# Shaping a minibinder against the flagellar protein FlgN

Our starting design is a 90-residue minibinder that lays its third helix along the helices of FlgN, a flagellar protein from Verrucomicrobiota. Its first helix covers the target's C-terminal stretch, and acidic side chains meet basic target residues around the edges.

Target sequence: MTSARSSSSELIQALREHQELARQILDLVEEETQALGATDALPASTTAAKQRLLPRLNASLLQLRQHRIAWQRLPPEEKARTPEISSELRSTQELLMKAILRDRENESRLLRAGKVPARHLAKVQPSATSHFVAHLYAKH

Starting binder: MKKKRKKKKYSDLDEEDLEIIIIIIKILLKYYDEIDEEFLEEGEENDEDVEQYLAYKRLKRLIMLTYLTLLHLEGEDEDEEEEDEEEEED

In silico complex, binder last:
């Protein structure tokens, strides 16, 4: 019987696929950082690339949620047989966190440059977001 | 106590920083949902600049949701795994 939900190799493959998407996102965010440093504007090429990534990210997220449920129900013995899941989880989380932090820095730069549509300025930075950014700047 | 077997891979971020970040991500996810609703209600969905801005916000939302999903995979014994049984009773 091929275990349908409990296949650790399916979860590992889903994580690696999401990791590749996370690398593409981080590359795009870094490209935007460079463009903002030079021109204070977002390049159209990265915007288009992000729009193409949206359905892929959504599909990958749904796949990960399905595998999470199946993996969490596995006996500890089965989980212990695939220690690389923890490694792949951590690698993917690190890429996503880097992308989140860099993207927040880029958004802050856009706000200072006045590049956010004026009708939305009050809606872009909730108080918790400002505190988070200040906290991270104190560490960097 | 800072006993971390698996979570010290986040560069300069310690466990307290990660807890704060998780809270802020949850707040931002609610905020981004409200922004999308306001744009649609204002009838601005056909403006090219608005479409680009919404796509940008939706990408951020998906990245944050994915991070939280993966965090629950790693911390499967913290809080979340028992709630799946309650969902089945409906």
């Amino acid at each position: 019987m091929t275990s349908a939900r409990s296949s650790s190799s399916e979860l590992i493959q889903a994580l690696r696929e999401h990791q590749e998407l996370a690398r593409q996102i981080l590359d795009l965010v870094e490209e935007e950082t460079q463009a903002l440093g030079a021109t204070d504007a977002l390049p159209a090429s990265t915007t288009a690339a992000k729009q193409r990534l949206l359905p892929r990210l959504n599909a990958s997220l749904l796949q990960l949620r399905q595998h999470r449920i199946a993996w969490q129900r596995l006996p500890p013995e089965e989980k212990a047989r695939t220690p690389e899941i923890s490694s792949e989880l951590r690698s993917t989380q690190e890429l996503l966190m880097k992308a989140i932090l860099r993207d927040r820095e880029n958004e802050s730069r856009l706000l200072r440059a006045g590049k956010v549509p004026a009708r939305h300025l009050a809606k872009v930075q909730p108080s918790a977001t400002s505190h988070f950014v200040a906290h991270l700047y104190a560490k960097h | 106590m800072k006993k971390k077997r698996k979570k010290k891979k986040y560069s300069d971020l310690d466990e307290e920083d990660l807890e704060i970040i998780i809270i802020i991500i949850k707040i931002l996810l609610k905020y981004y949902d409200e922004i999308d609703e306001e744009f649609l209600e204002e009838g601005e969905e056909n403006d090219e600049d608005v479409e680009q801005y919404l796509a940008y916000k939706r990408l951020k939302r998906l990245i944050m949701l994915t991070y939280l999903t993966l965090l629950h995979l790693e911390g499967e014994d913290e809080d979340e795994e028992e709630e799946d049984e309650e969902e089945e009773e409906d």

The structures and binding effects we discuss are computed, so experiments might tell a different story. Each mutant is built on, and compared with, the best binder so far, which we call the template.

## T to S at position 66

Binder T66, in helix 3, rests against target H18, L61 and L96. Is the effect of serine on affinity positive, negative, or null?

Positive, by prediction, and this mutant becomes the template. S66 stays against target L96 and now hydrogen-bonds to H18. Losing the methyl group probably lets the hydroxyl settle toward the histidine.

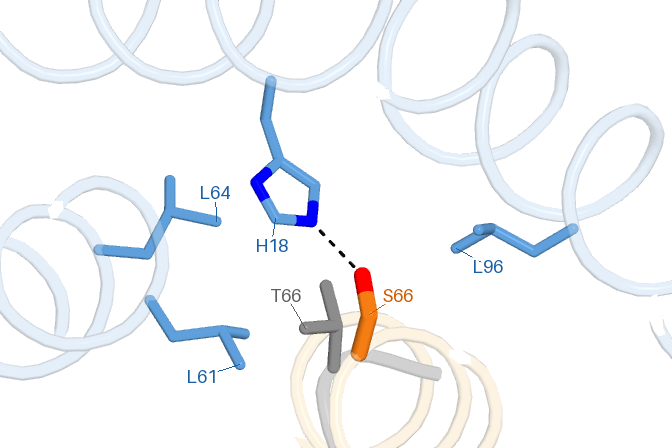
T to S at position 66, with the old side chain gray, the new one orange, and target H18, L61, L64 and L96 blue. These views use one predicted model apiece and draw its polar contacts as dashes; only those that persist from model to model count as bonds in the text.

## I to F at position 35 and S to P at position 66

Binder I35, in helix 2, touches target K123, while S66 bonds to target H18. True or false: phenylalanine and proline here change binding very little?

False; predicted binding deteriorates sharply, and no reliable pose emerges. Proline lacks the hydroxyl and disrupts helices, making it the likelier culprit, though the two mutations are not tested separately.

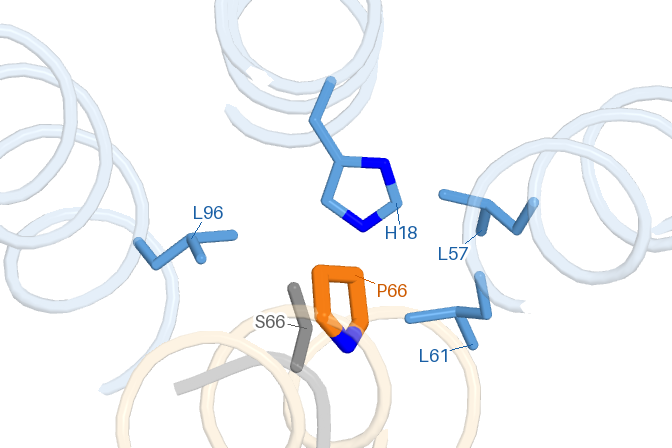
S to P at position 66, beside target H18, L57, L61 and L96.

## Y to H at position 31

Binder Y31, in helix 1, hydrogen-bonds to the backbone of target K123 and touches V124 and P126. Can you tell me whether histidine improves or worsens binding?

It improves predicted binding, and we carry it forward. H31 keeps the hydrogen bond and lies against target K123 and P126. Farther off, binder D14 and E16 gain salt bridges to target K139. The smaller ring may let the whole helix sit better.

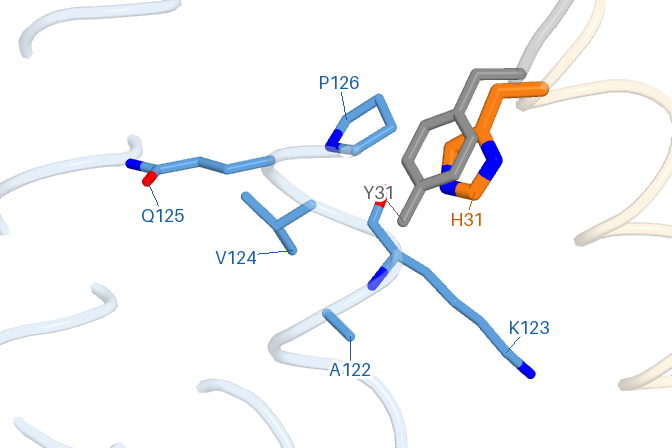
Y to H at position 31, beside target K123, V124 and P126.

## E to A at position 42

Binder E42, in a loop, forms a salt bridge with target R119. Would you classify the alanine mutant as affinity-enhancing, affinity-reducing, or neutral?

Neutral, as modelled, so the template stays. Alanine makes no lasting contact. The bridge may be dispensable because binder E44 also pairs with that arginine.

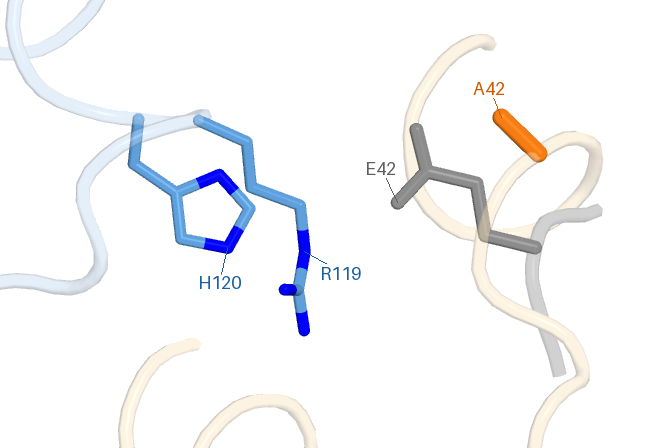
E to A at position 42, with target R119 and H120.

## L to K at position 13

Binder L13, in the loop before helix 1, only grazes target M97, L101 and H140. How do you rate lysine: does it help, hurt, or do neither?

It is predicted to hurt badly, leaving the binder's placement uncertain. Such light contacts hardly explain this, though a charge may be unwelcome beside methionine and leucine.

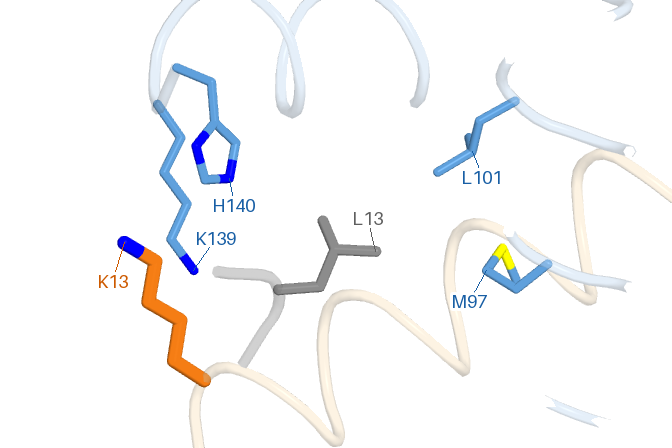
L to K at position 13, laid onto the template's pose, with target M97, L101, K139 and H140.

## D to E at position 14 and I to W at position 20

Binder loop residue D14 pairs with target K139, and I20, in helix 1, nestles against target F132, H135 and L136. Is the joint effect of glutamate and tryptophan positive, negative, or null?

Negative for computed affinity. E14 preserves the salt bridge, but W20 finds no stable contact, and binder I23 loses target F132. Tryptophan may be too bulky, although we cannot separate the mutations' effects.

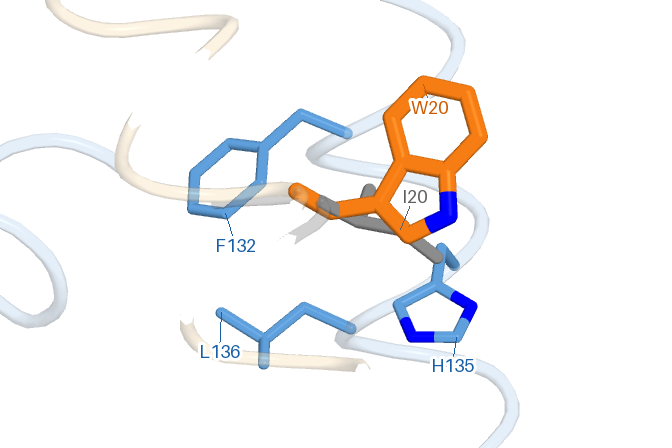
I to W at position 20, with target F132, H135 and L136.

## E to I at position 16

Binder E16, early in helix 1, also forms a salt bridge with target K139. True or false: isoleucine makes little difference?

False; modelled binding weakens. I16 has no steady partner, and binder D14 loses its own bridge to that lysine. These neighboring acids seem to work as a group.

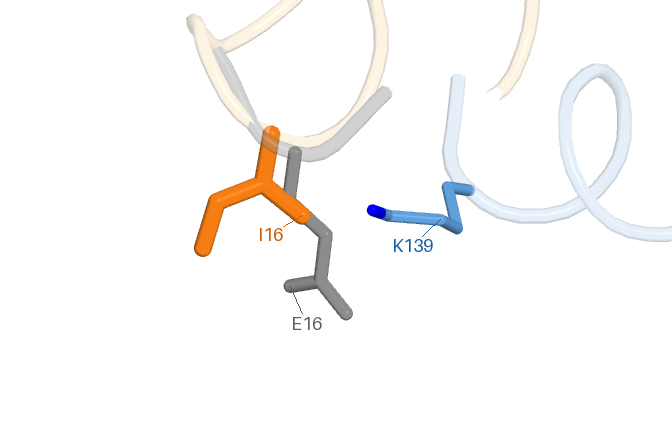
E to I at position 16, with target K139.

## S to E at position 66

Binder S66 hydrogen-bonds to target H18 and touches L96. Does glutamate improve or worsen binding?

It greatly worsens the prediction, and no dependable pose remains. Glutamate can accept hydrogen bonds, but it is probably too long and too charged for this leucine-lined space.

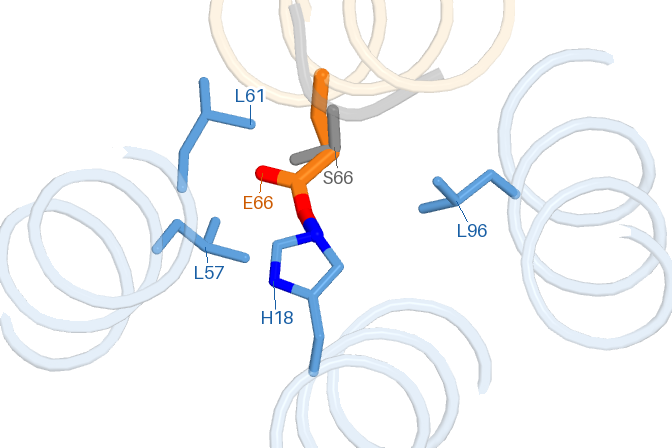
S to E at position 66, among target H18, L57, L61 and L96.

## L to R at position 62 and I to V at position 63

In helix 3, binder L62 meets target L54 and L57, while binder I63 meets target I25 and I100. Is the mutant with arginine and valine affinity-enhancing, affinity-reducing, or neutral?

Strongly affinity-reducing, by prediction. Both positions keep their partners, and R62 even adds a hydrogen bond to target N58, so the local contacts do not explain the loss. Burying a charge among leucines is a plausible cost, and the smaller valine may contribute.

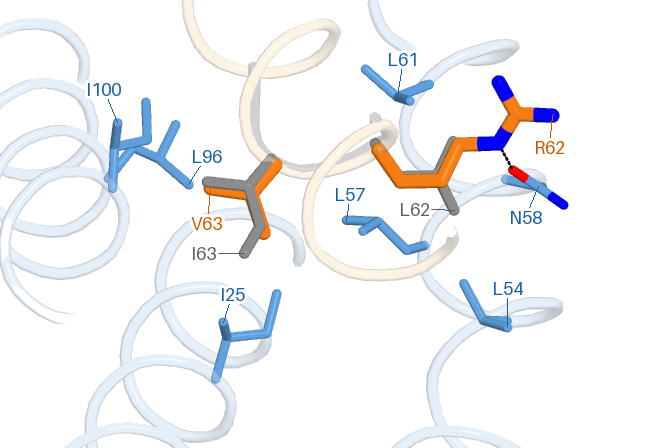
L to R at position 62 and I to V at position 63, with target I25, L54, L57, N58 and I100.

## L to F at position 70

Binder L70, late in helix 3, lies against target L89, T92, Q93 and L96. Is phenylalanine helpful, harmful, or neutral?

Harmful to predicted binding. The ring reaches target L15, H18 and L64 but gives up L96, and binder L59 loses target I25. The extra bulk may nudge the helix out of place.

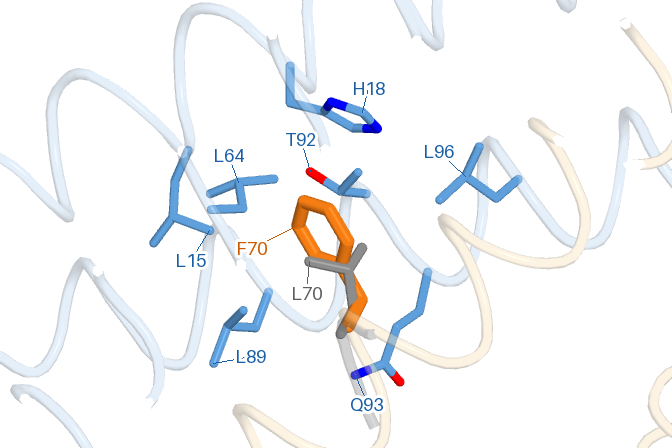
L to F at position 70, among target L15, H18, L64, L89, T92, Q93 and L96.

## E to S at position 44

Binder E44 reaches from a loop to form a salt bridge with target R119. Is serine's effect positive, negative, or null?

Negative for expected affinity. The short, uncharged side chain holds no target residue. Since removing the acid at position 42 is tolerated, E44 looks like the arginine's more important partner.

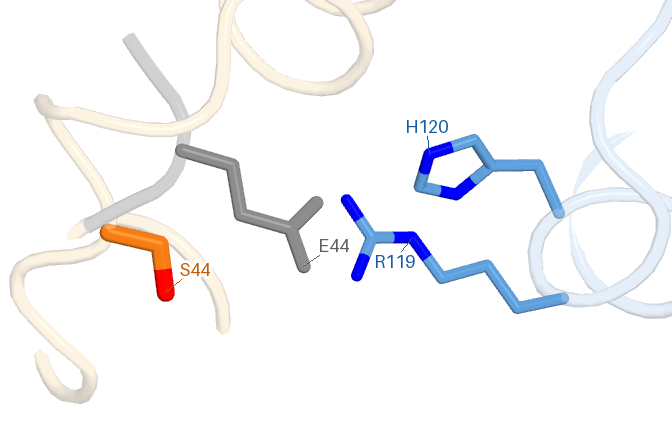
E to S at position 44, with target R119 and H120.

## E to V at position 38

Binder E38, in helix 2, pairs with target K123. True or false: valine changes binding very little?

True, as computed, and the template keeps glutamate. Valine merely brushes the lysine. A salt bridge at the rim may be worth little when water can satisfy both charges.

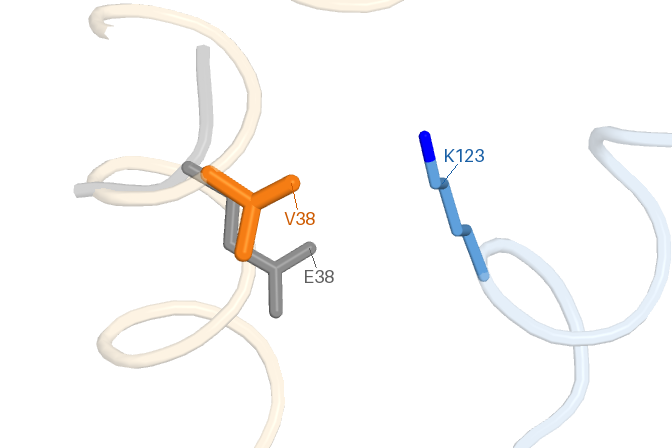
E to V at position 38, with target K123.

## I to E at position 27

Binder I27, in helix 1, covers target A128, T129 and F132. Would you expect glutamate to improve or worsen binding?

It worsens modelled binding. E27 makes no sustained contact, while binder I23 and L28 lose target F132 and P126, respectively. This face of the helix apparently needs to stay nonpolar.

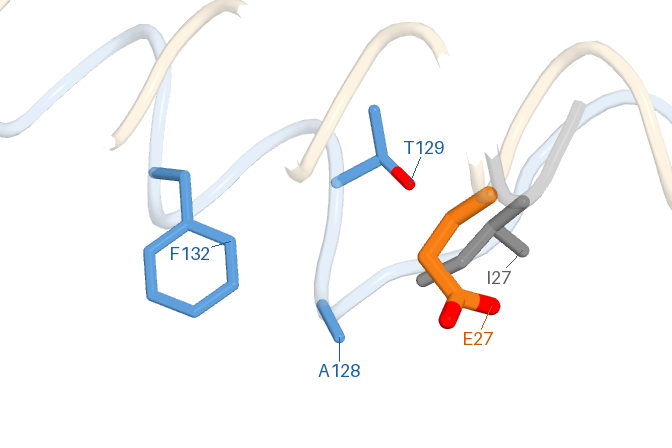
I to E at position 27, with target A128, T129 and F132.

## A to I at position 55

Binder A55, in helix 3, touches target Q51. How would you classify isoleucine: affinity-enhancing, affinity-reducing, or neutral?

Affinity-enhancing, by prediction, so it joins S66 and H31 in the template. I55 spans target T47, K50 and Q51, and binder Y56 gains a hydrogen bond to the backbone of target D103. Filling spare room seems to outweigh losses elsewhere, including binder H31's hydrogen bond.

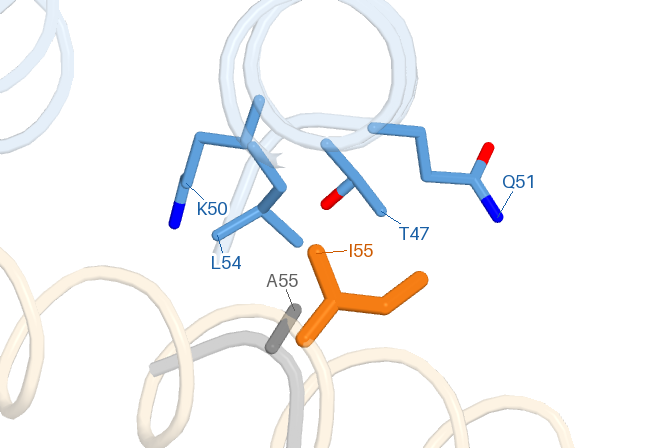
A to I at position 55, with target T47, K50, Q51 and L54.

## S to K at position 66

In this template, binder S66 bonds to target H18 and sits against L61 and L96. Does lysine help, hurt, or leave things as they are?

It hurts predicted binding severely, with no trustworthy pose. As with glutamate, the likely problem is a long, charged side chain in a tight space, whichever sign the charge has.

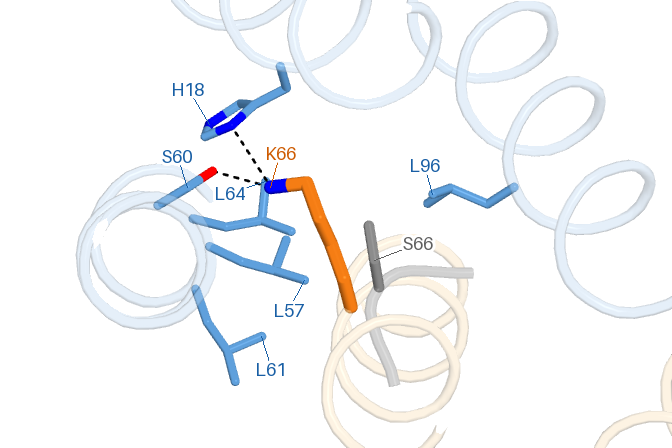
S to K at position 66, among target H18, L57, L61, L64 and L96.

## D to I at position 14

Binder D14, just before helix 1, forms a salt bridge with target K139. Is the effect of isoleucine positive, negative, or null?

Strongly negative for computed affinity. I14 finds no lasting partner, and binder E16 and D17 lose their bridges to the lysine too. An acid here may organize the whole cluster.

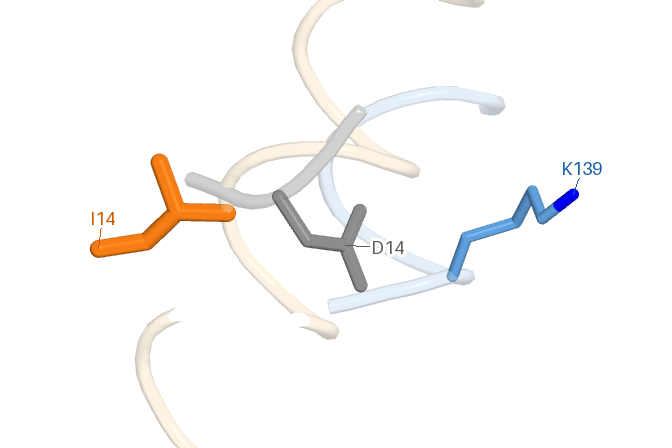
D to I at position 14, with target K139.

## D to G at position 17

Binder D17, in helix 1, touches target L136 and pairs with K139. True or false: glycine leaves binding much the same?

False; predicted binding declines. Those contacts vanish, along with the bridges from binder D14 and E16. Besides removing a charge, glycine may loosen the start of the helix.

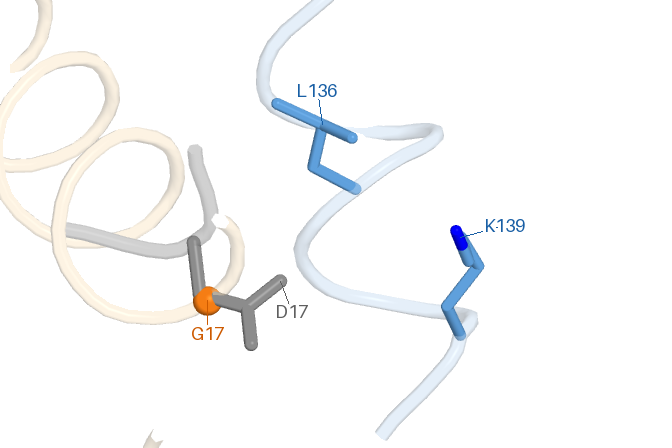
D to G at position 17, with target L136 and K139.

## I to S at position 21

Binder I21, in helix 1, leans on target M97. Can you say whether serine improves or worsens binding?

It worsens modelled binding greatly. Serine still reaches the methionine, but binder I23 loses target F132 and binder E16 loses its salt bridge. A small polar residue probably cannot supply the hydrophobic bulk that seats this helix.

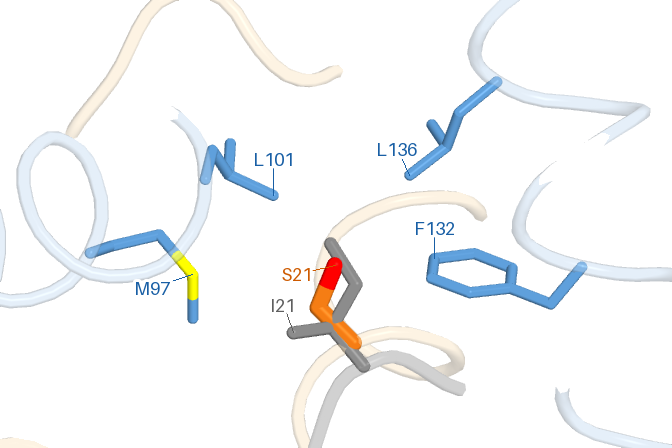
I to S at position 21, with target M97, L101, F132 and L136.

## K to M at position 8 and Q to K at position 52

Binder K8, in the N-terminal loop, has no regular partner. Binder Q52, in helix 3, hydrogen-bonds to the backbone of target L42 and touches T47. How do you rate methionine and lysine together: helpful, harmful, or neutral?

Helpful to predicted binding, and both are kept. M8 settles against target L136 and H140, while K52 retains the old contacts and adds target A44. Binder D36 also gains a salt bridge to target R119. Added packing may explain the improvement, but neither mutation can be credited alone.

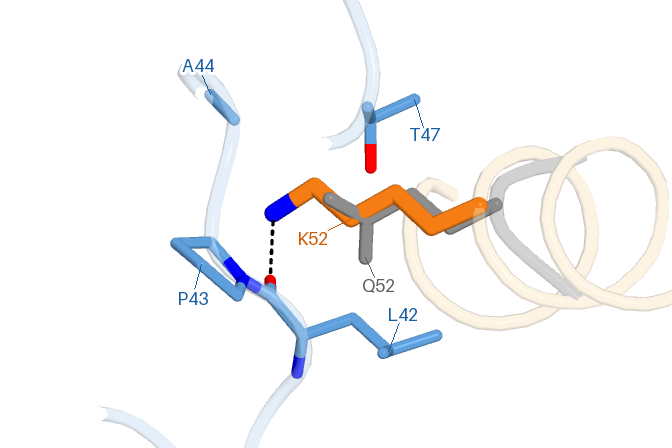
Q to K at position 52, with target L42, P43, A44 and T47.

## The resulting design

The best design overall combines K to M at position 8, Y to H at position 31, Q to K at position 52, A to I at position 55 and T to S at position 66. It is predicted to bind far better than the start, with a confidently modelled interface.

Final binder: MKKKRKKMKYSDLDEEDLEIIIIIIKILLKHYDEIDEEFLEEGEENDEDVEKYLIYKRLKRLIMLSYLTLLHLEGEDEDEEEEDEEEEED

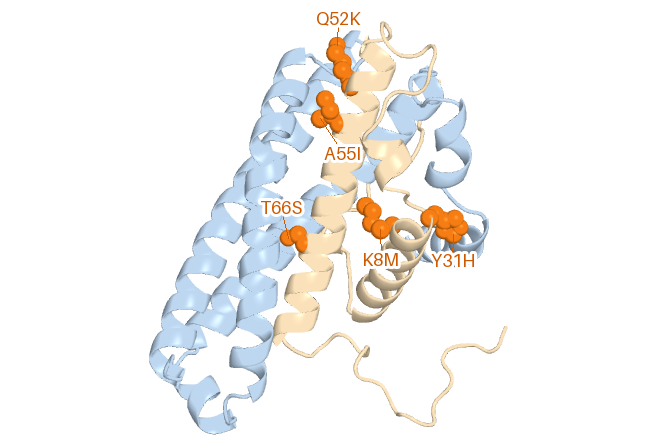
The final complex, with the target pale blue, the binder pale orange and the side chains that differ from the start as orange spheres.

## What does FlgN want from a binder?

The predictions favor a closely fitted, largely nonpolar face on binder helix 3. Isoleucine beats alanine at position 55, leucine beats phenylalanine at 70, and L62 with I63 beats arginine with valine. Position 66 prefers a small hydroxyl-bearing side chain that can reach target H18, and long charged residues fare very poorly there.

Along helix 1, they favor isoleucines at 20, 21 and 27, facing the target surface around M97, F132 and L136, with histidine at 31. Nearby, binder L13 is best left in place, and M8 is favored in combination with K52 on helix 3.

At the edges, they favor acids at binder positions 14, 16 and 17 for target K139, and at 44 for target R119, while those at 38 and 42 each appear dispensable. The things to avoid, by these predictions, are charges on the nonpolar faces, large rings where an aliphatic side chain already fits, and probably proline or glycine within the contact helices.